# Editing a minibinder against a DUF3833 protein

The target is a DUF3833 domain-containing protein from Pseudomonadota.

Target sequence: MKLNQFKNTEPKFYLEEYFAGKCTAWGVLETFGGSITKQFVVEISGKLDGKELILEEEFKYKDGGVDHRKWYIIKKGEDRYDGSAEGVIGKASGSVCGQAFHWCYKFRLKVGNRHITVKFNDWMFLQTDNVLINRATISKFGIVVGRLWVFYKKH

Starting minibinder: MAFFAFLFASSDYKDFAKFFASQNLARLAAYFFSLSADDFDDDDFDLFLLILEIVESSSGSDDDDNKDYVNKFRSLANYFKRRRKR

Predicted structure:
């Protein structure tokens, strides 16, 4: 799937326009073997200061666990973004086109008492009524080890 | 945006390695042969060695193609081991 196939699609998606303010997201993680192993809800607060978008993400897992994440996202030109967060190696870099956003990054996952660096291939597709569909593919050694489906609704 | 501490927190590290060891050996070989030593960190190398150990212990078959890939994986492991000590 290539980003440019979404040229001229609607609604136009820009991260700062969608994520400034508050949204809620619902997600599931599928791991190798095809099983859903995590389900969660995220409350997201975004603050835009010039070209910097800061996202505060508060997670509640169905099994009772909690987590938080903070993204620092910088708009680069009209349709490009760079981002970073704890655990991201280097930076995430990507672009919007029409309704779509795509970026890739490396992430240092904790697996038991060890760490494994994986690649995230993260796609988002803006829909009508402020619904955002997000699919992330997680890979290691060129093999998919997990998928995330996340749906956002802006407040 | 992707998540992190709980994504695989309940997963056994060995189950992760077993998943890779159950994949097609030709596909794994092609991937690993495309890498340079600079593409591996210490965590990647440790996982690679565990995958190789599982493949070797489960490849008790007389399949010559599997033996060829196992020998190729051993050569890669020795090459990367030497490069890590630099």
């Amino acid at each position: 799937m290539k980003l440019n196939q979404f040229k001229n699609t609607e609604p136009k998606f820009y991260l700062e326009e969608y994520f400034a303010g508050k949204c809620t997201a619902w997600g599931v993680l599928e791991t190798f073997g095809g099983s859903i192993t995590k389900q969660f809800v995220v409350e997201i607060s975004g603050k835009l200061d010039g070209k910097e978008l800061i996202l505060e993400e508060e997670f509640k897992y169905k099994d009772g666990g909690v987590d938080h994440r903070k993204w620092y996202i910088i708009k680069k030109g009209e349709d490009r973004y760079d981002g970073s967060a704890e655990g991201v190696i280097g930076k995430a870099s990507g672009s919007v086109c029409g309704q779509a956003f795509h970026w890739c990054y490396k992430f240092r996952l904790k697996v038991g008492n060890r760490h494994i660096t994986v690649k995230f291939n993260d796609w988002m597709f803006l829909q009508t009524d402020n619904v955002l569909i997000n699919r992330a593919t997680i890979s290691k050694f060129g093999i998919v080890v997990g998928r995330l489906w996340v749906f956002y609704k802006k407040h | 945006m992707a998540f992190f501490a709980f994504l695989f927190a309940s997963s056994d590290y060995k189950d992760f390695a077993k998943f890779f060891a159950s994949q097609n050996l030709a596909r794994l070989a092609a991937y690993f042969f495309s890498l340079s030593a600079d593409d591996f960190d210490d965590d990647d190398f440790d996982l690679f060695l565990l995958i190789l150990e599982i493949v070797e212990s489960s490849s008790g078959s007389d399949d010559d193609d599997n033996k060829d890939y196992v020998n190729k994986f051993r050569s890669l492991a020795n090459y990367f081991k030497r490069r890590r000590k630099r």

All structures here are computed rather than measured, and each change in binding reflects how a structure prediction model rates that variant's interface.

## 1. The N-terminal loop and helix 1

M1→V + F3→M + F20→D is strongly disfavored by the calculation, which cannot place the variant reliably on the target.

In the starting design, binder M1 nestles among target L55, W71, I73, W103 and M124, while binder F3 makes only glancing contacts. Binder F20, in helix 1, rests on target K140, F141, I143 and V145. Valine may be too short for the first site and aspartate too polar for the last, though their effects cannot be separated. The starting design remains the template, the best design so far and the base for the next edits.

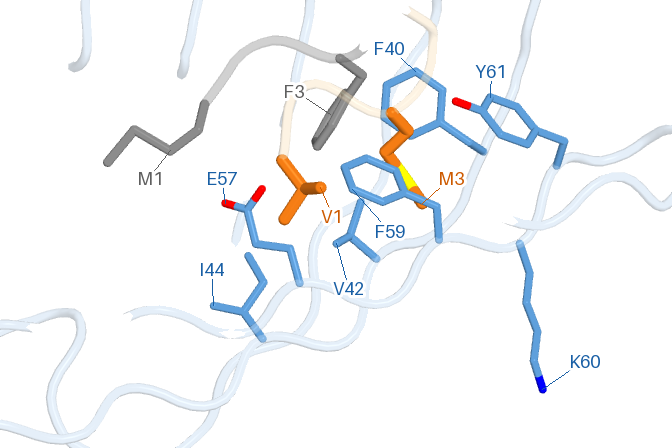
M1→V + F3→M laid onto the starting pose near target F40, E57, F59 and Y61, with old side chains gray, new ones orange and target residues blue. Dashes in these pictures mark polar contacts in a single prediction; a bond that most other predictions lack is treated as absent in the text.

## 2. Three phenylalanines

F4→P + F19→Y + F20→M is predicted to be beneficial, and this variant becomes the template.

In the binder's N-terminal loop, F4 lies against target F59, whereas P4 meets target K38, F40 and Y61. Neighboring binder F3 gains target L148, so proline's rigid ring may help seat the loop. In helix 1, binder Y19 keeps target F32 and V145, and M20 keeps target K140, F141 and I143. Any of the three edits could contribute.

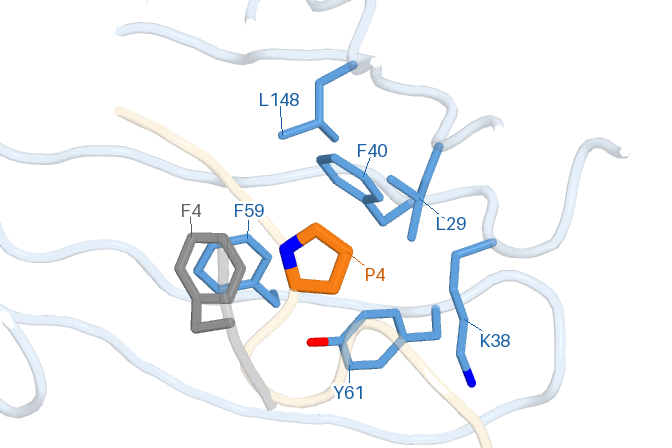
F4→P near target K38, F40, F59 and Y61, with the old binder laid onto the new pose.

## 3. Helices 1 and 3

The calculation strongly disfavors F16→Y + L47→K + I51→V and finds no dependable binding arrangement.

In the template, binder F16 touches target F32, I116, K140 and V145, while L47 and I51 of helix 3 both lean on target F141. Lysine at 47 would bring a positive charge beside target K140 and the nonpolar I116. That is a plausible cost, as are the extra hydroxyl at 16 and the shorter side chain at 51. The template stays.

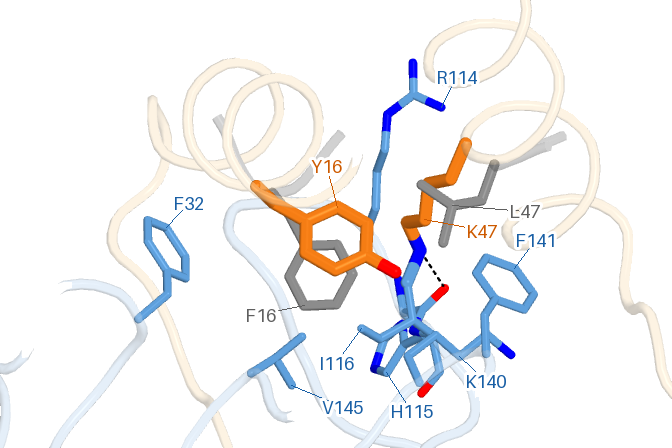
F16→Y + L47→K near target F32, I116, K140, F141 and V145.

## 4. Positions 3, 23 and 46

F3→T + Q23→N + D46→E is predicted to be neutral and is not carried forward.

Binder T3 gives up the phenyl ring's packing against target R69 and L148, but keeps target F107 and F120 and forms a hydrogen bond to target Y105. The new bond may offset the lost surface. Binder N23 lets go of target I143, and E46 loses the faint contact that D46 makes with target R114.

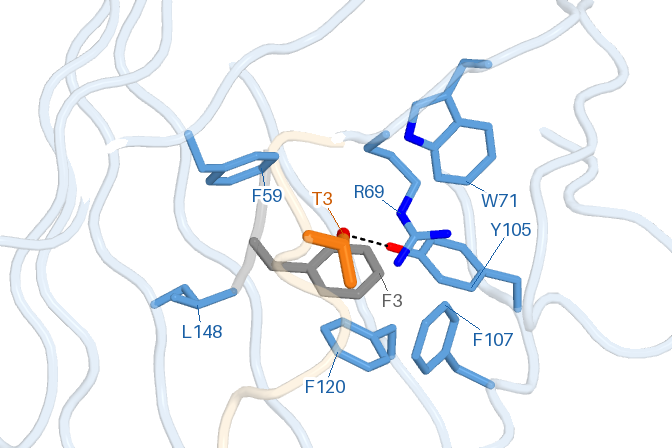
F3→T among target R69, Y105, F107, F120 and L148.

## 5. A tyrosine and two aspartates

Y19→S + D41→L + D43→A is disfavored by the calculation, leaving the template unchanged.

Binder S19 still reaches target F32 but no longer V145. In helix 3, alanine removes binder D43's salt bridge to target R108 and most of its contact with target H115. Either change could matter, while binder position 41 has little contact to lose.

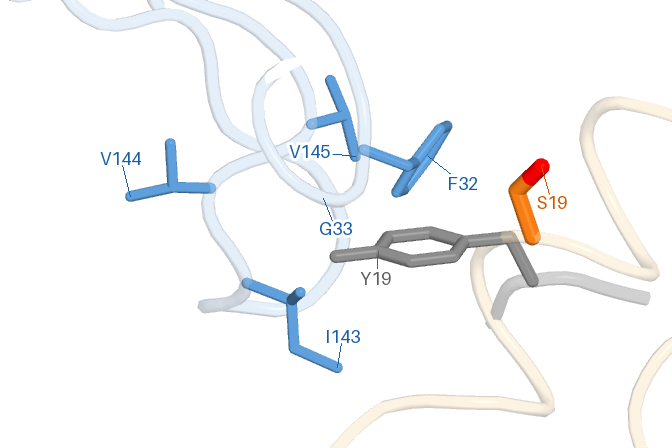
Y19→S beside target F32, I143 and V145.

## 6. Positions 10, 20, 27 and 40

For S10→G + M20→L + R27→Y + F40→E, the predicted effect is strongly deleterious, and the binder's placement becomes uncertain.

Of these binder residues, only M20 is well engaged in the template, against target K140, F141 and I143. Branched leucine may fit there less easily than flexible methionine, and glycine at 10 could loosen helix 1. The cause is unresolved, and none of the edits is kept.

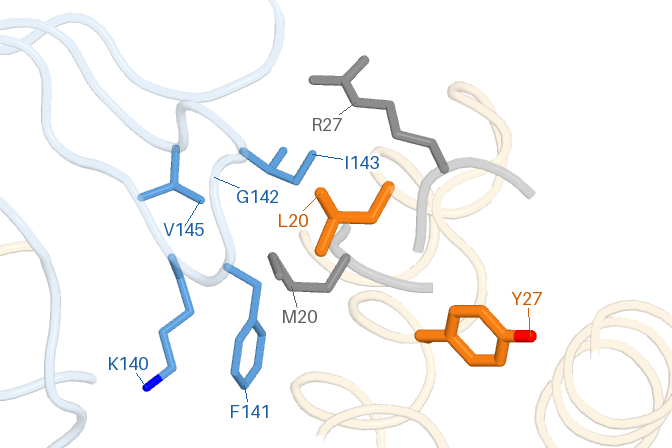
M20→L + R27→Y near target K140, F141, G142 and I143.

## 7. Two aromatics and an aspartate

The calculation disfavors F3→W + Y13→A + D43→A, so the template stands.

Binder W3 retains most of phenylalanine's partners and adds a hydrogen bond to target Y105. The alanines look costlier: A13, in helix 1, largely loses the tyrosine's contacts with target V111, R114 and I116, and A43 again gives up the salt bridge to target R108. Both variants carrying D43→A fall behind, although neither isolates it.

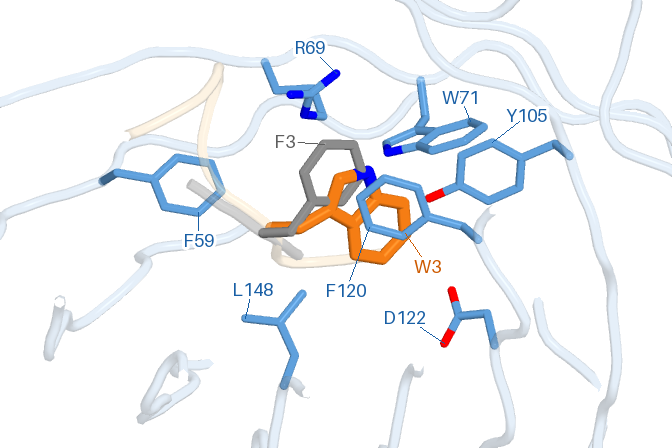
F3→W among target R69, Y105, F120 and L148.

## 8. Near the N-terminus

A2→S + P4→F + A5→E comes out neutral in the prediction and is set aside.

Binder S2 moves its backbone hydrogen bond from target Y152 to Y105, and F4 rests against target F40 and L148. Binder E5 forms a salt bridge with target R69 but also sits near the like-charged target E86, so attraction and repulsion may cancel. With these neighbors, proline at 4 appears dispensable.

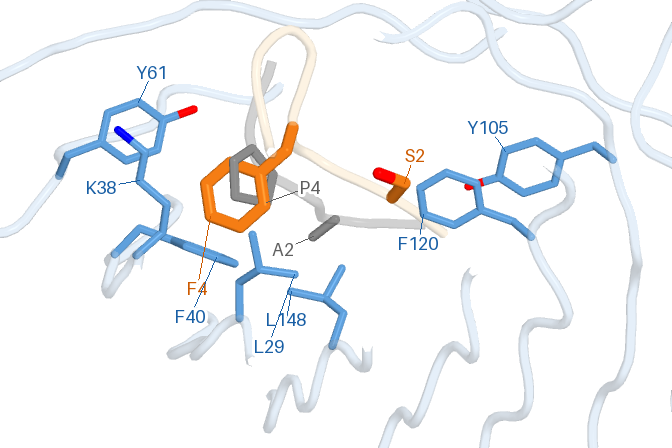
P4→F + A2→S near target K38, F40, Y61, Y105 and L148.

## 9. Positions 5, 16 and 84

A5→G + F16→L + R84→L is favored by the calculation, and all three edits enter the template.

Binder G5 preserves the backbone hydrogen bond to target Y61. Binder L16 keeps target F32 and V145 while releasing I116 and K140. Elsewhere, binder Y19 gains target I143 and binder F40 gains target F141, perhaps because the smaller leucine lets the helices settle differently. Binder position 84, in helix 4, has no lasting contact before or after.

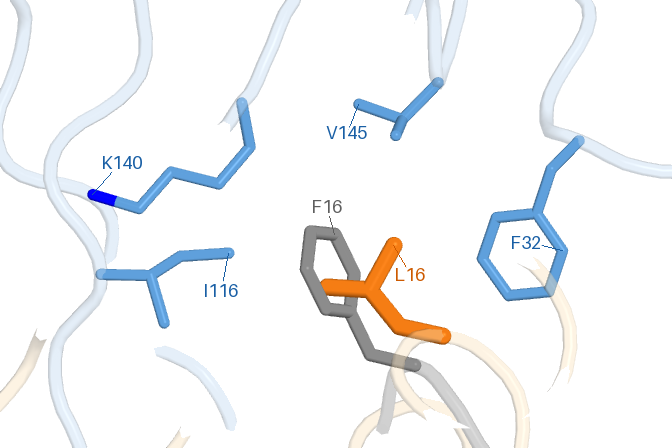
F16→L beside target F32, I116, K140 and V145.

## 10. The approach to helix 1

F6→G + F8→I + A9→S + S10→E is predicted to be beneficial and supplies the next template.

Binder I8 keeps target L109 and V111 but sheds T31, F32 and V145, while binder E10 settles against target G112. Binder positions 6 and 9 stay on the fringe. Farther away, binder D43 trades its salt bridge to target R108 for contact with target R114 and a hydrogen bond to the backbone of target H115. Removing two bulky rings may ease the loop's fit, though the contacts alone do not establish this.

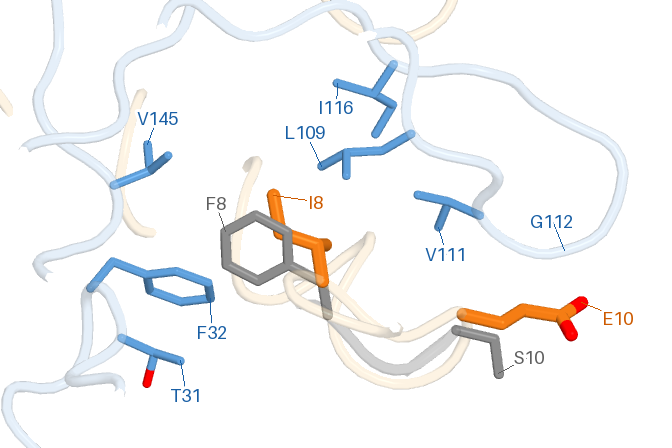
F8→I + S10→E near target T31, F32, L109, V111 and G112.

## 11. Positions 2, 20 and 43

A2→Y + M20→L + D43→T is predicted to be strongly deleterious and is dropped.

Binder A2 touches target Y152, but Y2 reaches into target E57, F59, R69, W71 and F107. Binder F3 loses target R69 and F107, suggesting that the tyrosine displaces its own neighbor. Meanwhile, binder L20 retains only target I143, and T43 loses the hydrogen bond to target H115. New contacts at one residue can come with losses across the interface.

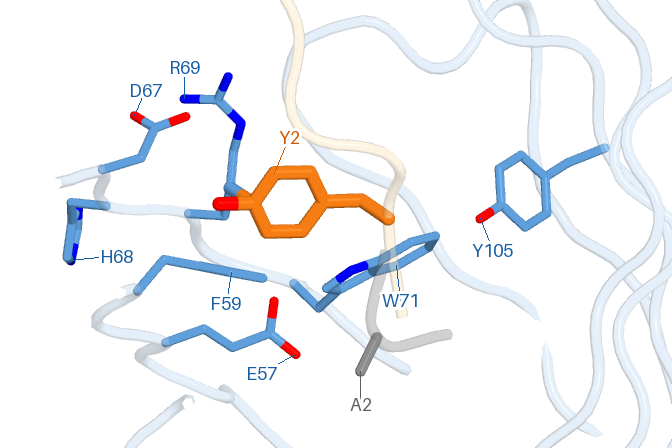
A2→Y near target E57, F59, R69 and W71, with the old binder laid onto the new pose.

## 12. A proline and two tyrosines

The calculation strongly disfavors P4→I + Y13→H + Y19→I, yielding no trustworthy model of the complex.

In the template, binder P4 fits against target L29, K38, F40 and Y61. Binder Y13 lies on target R114 and I116, and Y19 on target F32 and I143. Reshaping all three sites may remove too much complementary surface, but there are no reliable new contacts to check this against. The template is retained.

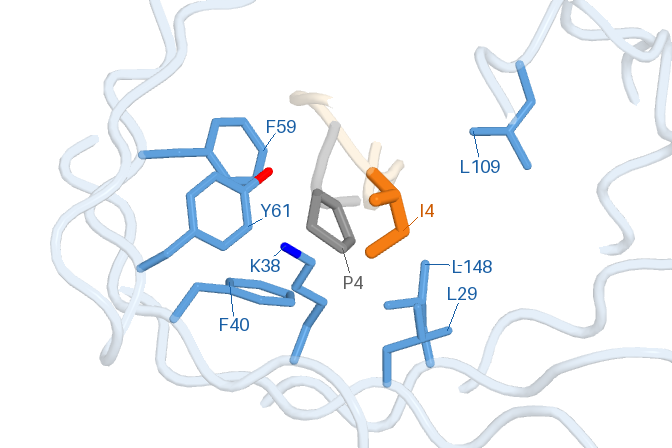
P4→I among target L29, K38, F40 and Y61.

## 13. Positions 12, 32 and 40

D12→E + F32→V + F40→M is favored by the calculation and takes over as the template.

Binder V32, in helix 2, and M40, in the following loop, both maintain contact with target F141, so that contact needs no ring at either position. Binder E12 only brushes target T31, F32 and T37. The gain may be indirect: binder F48 now meets target F141, M20 reaches target V145, and D44 forms a hydrogen bond to the backbone of target T117.

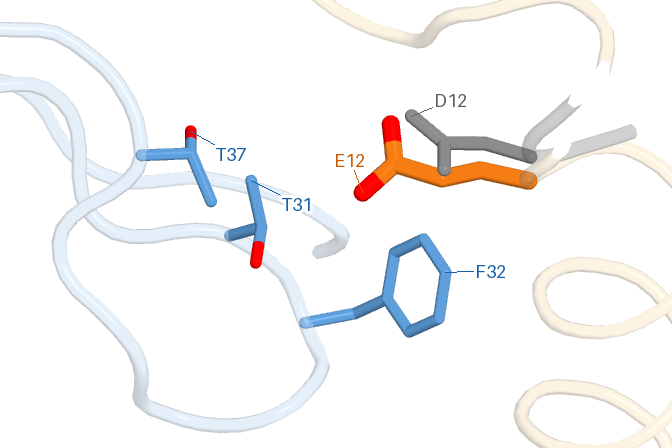
D12→E near target T31, F32 and T37.

## 14. Positions 7, 11 and 48

L7→K + S11→K + F48→L is predicted to be strongly deleterious, and the template stays.

Binder L7, in the N-terminal loop, occupies a hydrophobic patch formed by target L29, L109, F120 and I138. K7 leaves it for target K110, probably because burying a charge is costly. The loop gains backbone hydrogen bonds to target R69 and K110, but binder I8 loses target L109. Binder K11 makes no lasting contact, and L48 still touches target F141.

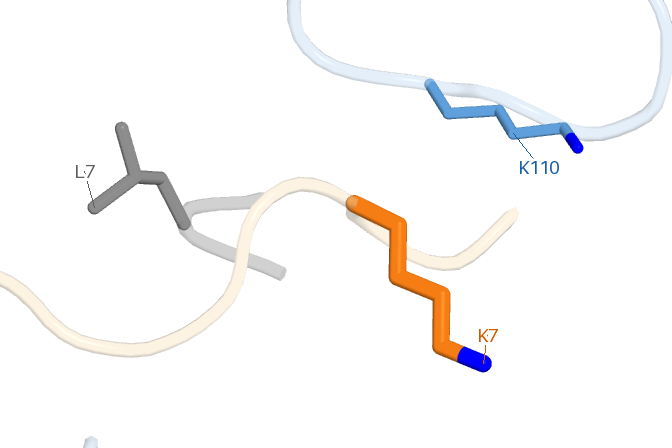
L7→K beside target K110, with the old binder laid onto the new pose.

## 15. Three leucines

L7→K + L35→V + L52→I is also strongly disfavored by the calculation and is discarded.

Binder K7 again abandons the hydrophobic patch for target K110, and the same backbone hydrogen bonds appear. Binder positions 35 and 52 have little or no target contact in either form. The same rearrangement with different companion edits makes L7→K the likely cause, and suggests that the added hydrogen bonds cannot replace leucine's packing.

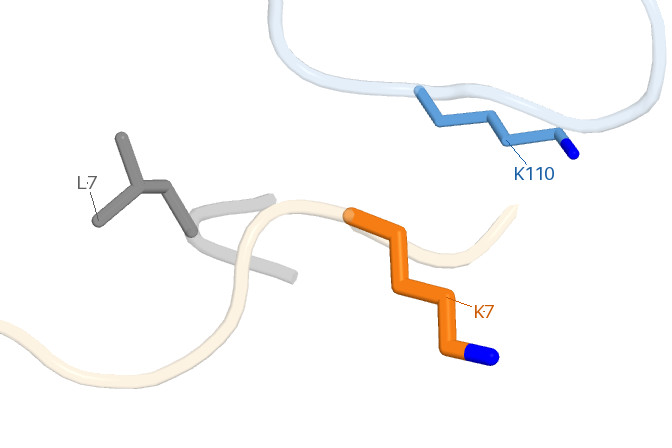
L7→K and target K110 in this variant's pose, with the old binder overlaid.

## 16. In and around helix 2

With A21→G + L25→P + L35→V, the predicted effect is strongly deleterious, so the template is unchanged.

None of these binder positions engages the target firmly, before or after. Binder D46 loses a salt bridge to target R114 and L47 gains target I116, which hardly explains so large a drop. Glycine in helix 1 and proline in helix 2 may instead destabilize the fold that presents the contacting residues.

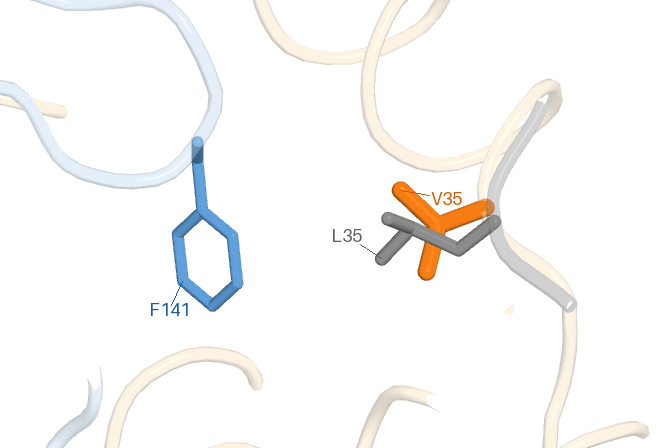
L35→V near target F141.

## 17. Helices 1, 2 and 4

K18→D + A26→S + K67→R is predicted to be neutral and is not adopted.

Neither the old nor the new binder side chains make persistent contact with the target, and the other contacts hold. That probably explains why even the charge reversal at 18 is tolerated.

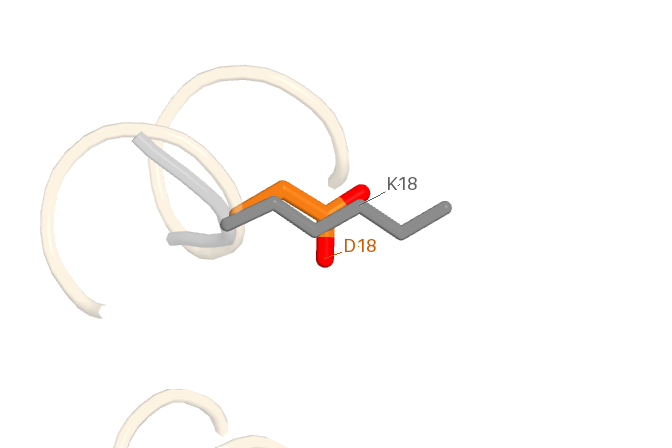
K18→D, with no target residue close enough to be drawn.

## 18. Two serines and an aspartate

The calculation disfavors S36→P + D46→Q + S59→V, and the template stands.

Binder D46, in helix 3, forms a salt bridge with target R114, whereas uncharged Q46 loses contact altogether. That is the most visible explanation. Binder loop positions 36 and 59 stay off the interface, though their edits could affect the fold.

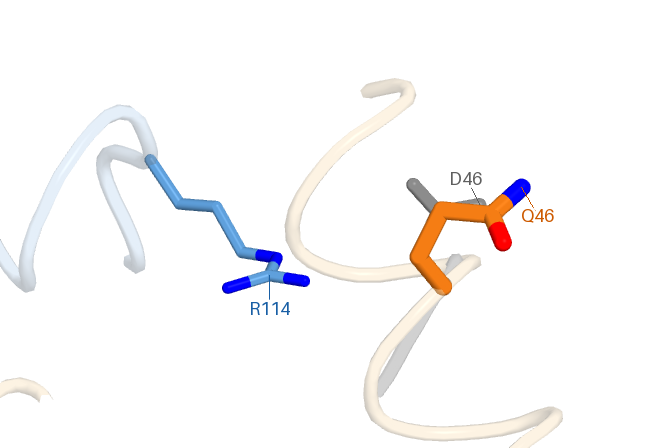
D46→Q beside target R114.

## What this target wants from a binder

The best design overall is variant 13, which accumulates the edits of variants 2, 9, 10 and 13. The calculation strongly favors it over the start and models its interface with confidence.

Final sequence: MAFPGGLISESEYKDLAKYMASQNLARLAAYVFSLSADDMDDDDFDLFLLILEIVESSSGSDDDDNKDYVNKFRSLANYFKRRLKR

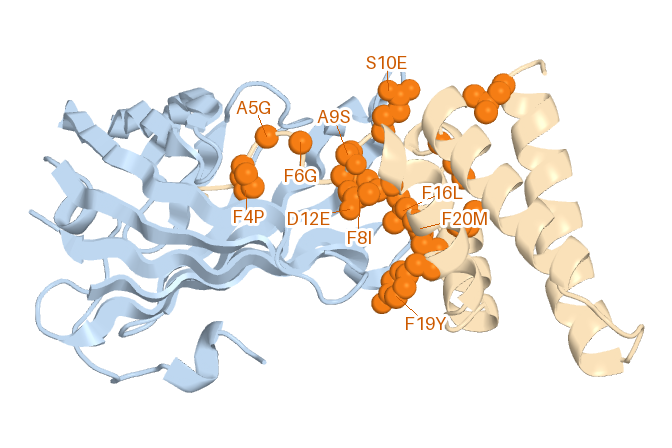
The final complex, with the target pale blue, the binder pale orange and side chains that differ from the start shown as orange spheres.

The predictions favor an N-terminal loop that lays hydrophobic side chains against the target's strands. Binder M1 sits by target W71, W103 and M124, F3 by target Y105, F107 and F120, and I8 by target L109 and V111. Every variant combines edits, so individual preferences are inferences, but the clearest is for a nonpolar residue at binder position 7, facing target L29, L109, F120 and I138. The favored loop also has a small residue at 2, proline at 4 and glycines at 5 and 6, although neutral variants suggest some latitude at 3 to 5.

On the helices, the predictions favor largely nonpolar cover for target F32, F141, I143 and V145. Binder L16 and Y19 meet target F32, while binder M20, L28, Y31, V32, M40, L47, F48 and I51 surround target F141. Larger is not always better, since every favored variant replaces at least one phenylalanine with a nonaromatic residue. Alongside this patch, the favored design keeps binder Y13 against target V111 and R114, and uses aspartates for polar contacts: binder D43 with the backbone of target H115, and D39, D44 and D46 with target K106, K140 and R114, respectively.

The predictions argue against charges at binder positions 7, 20 and 47, a bulky ring at 2, and leucine in place of M20. They also disfavor variants that trim binder Y13 or Y19, remove the charge of D43 or D46, or put glycine or proline into the supporting helices.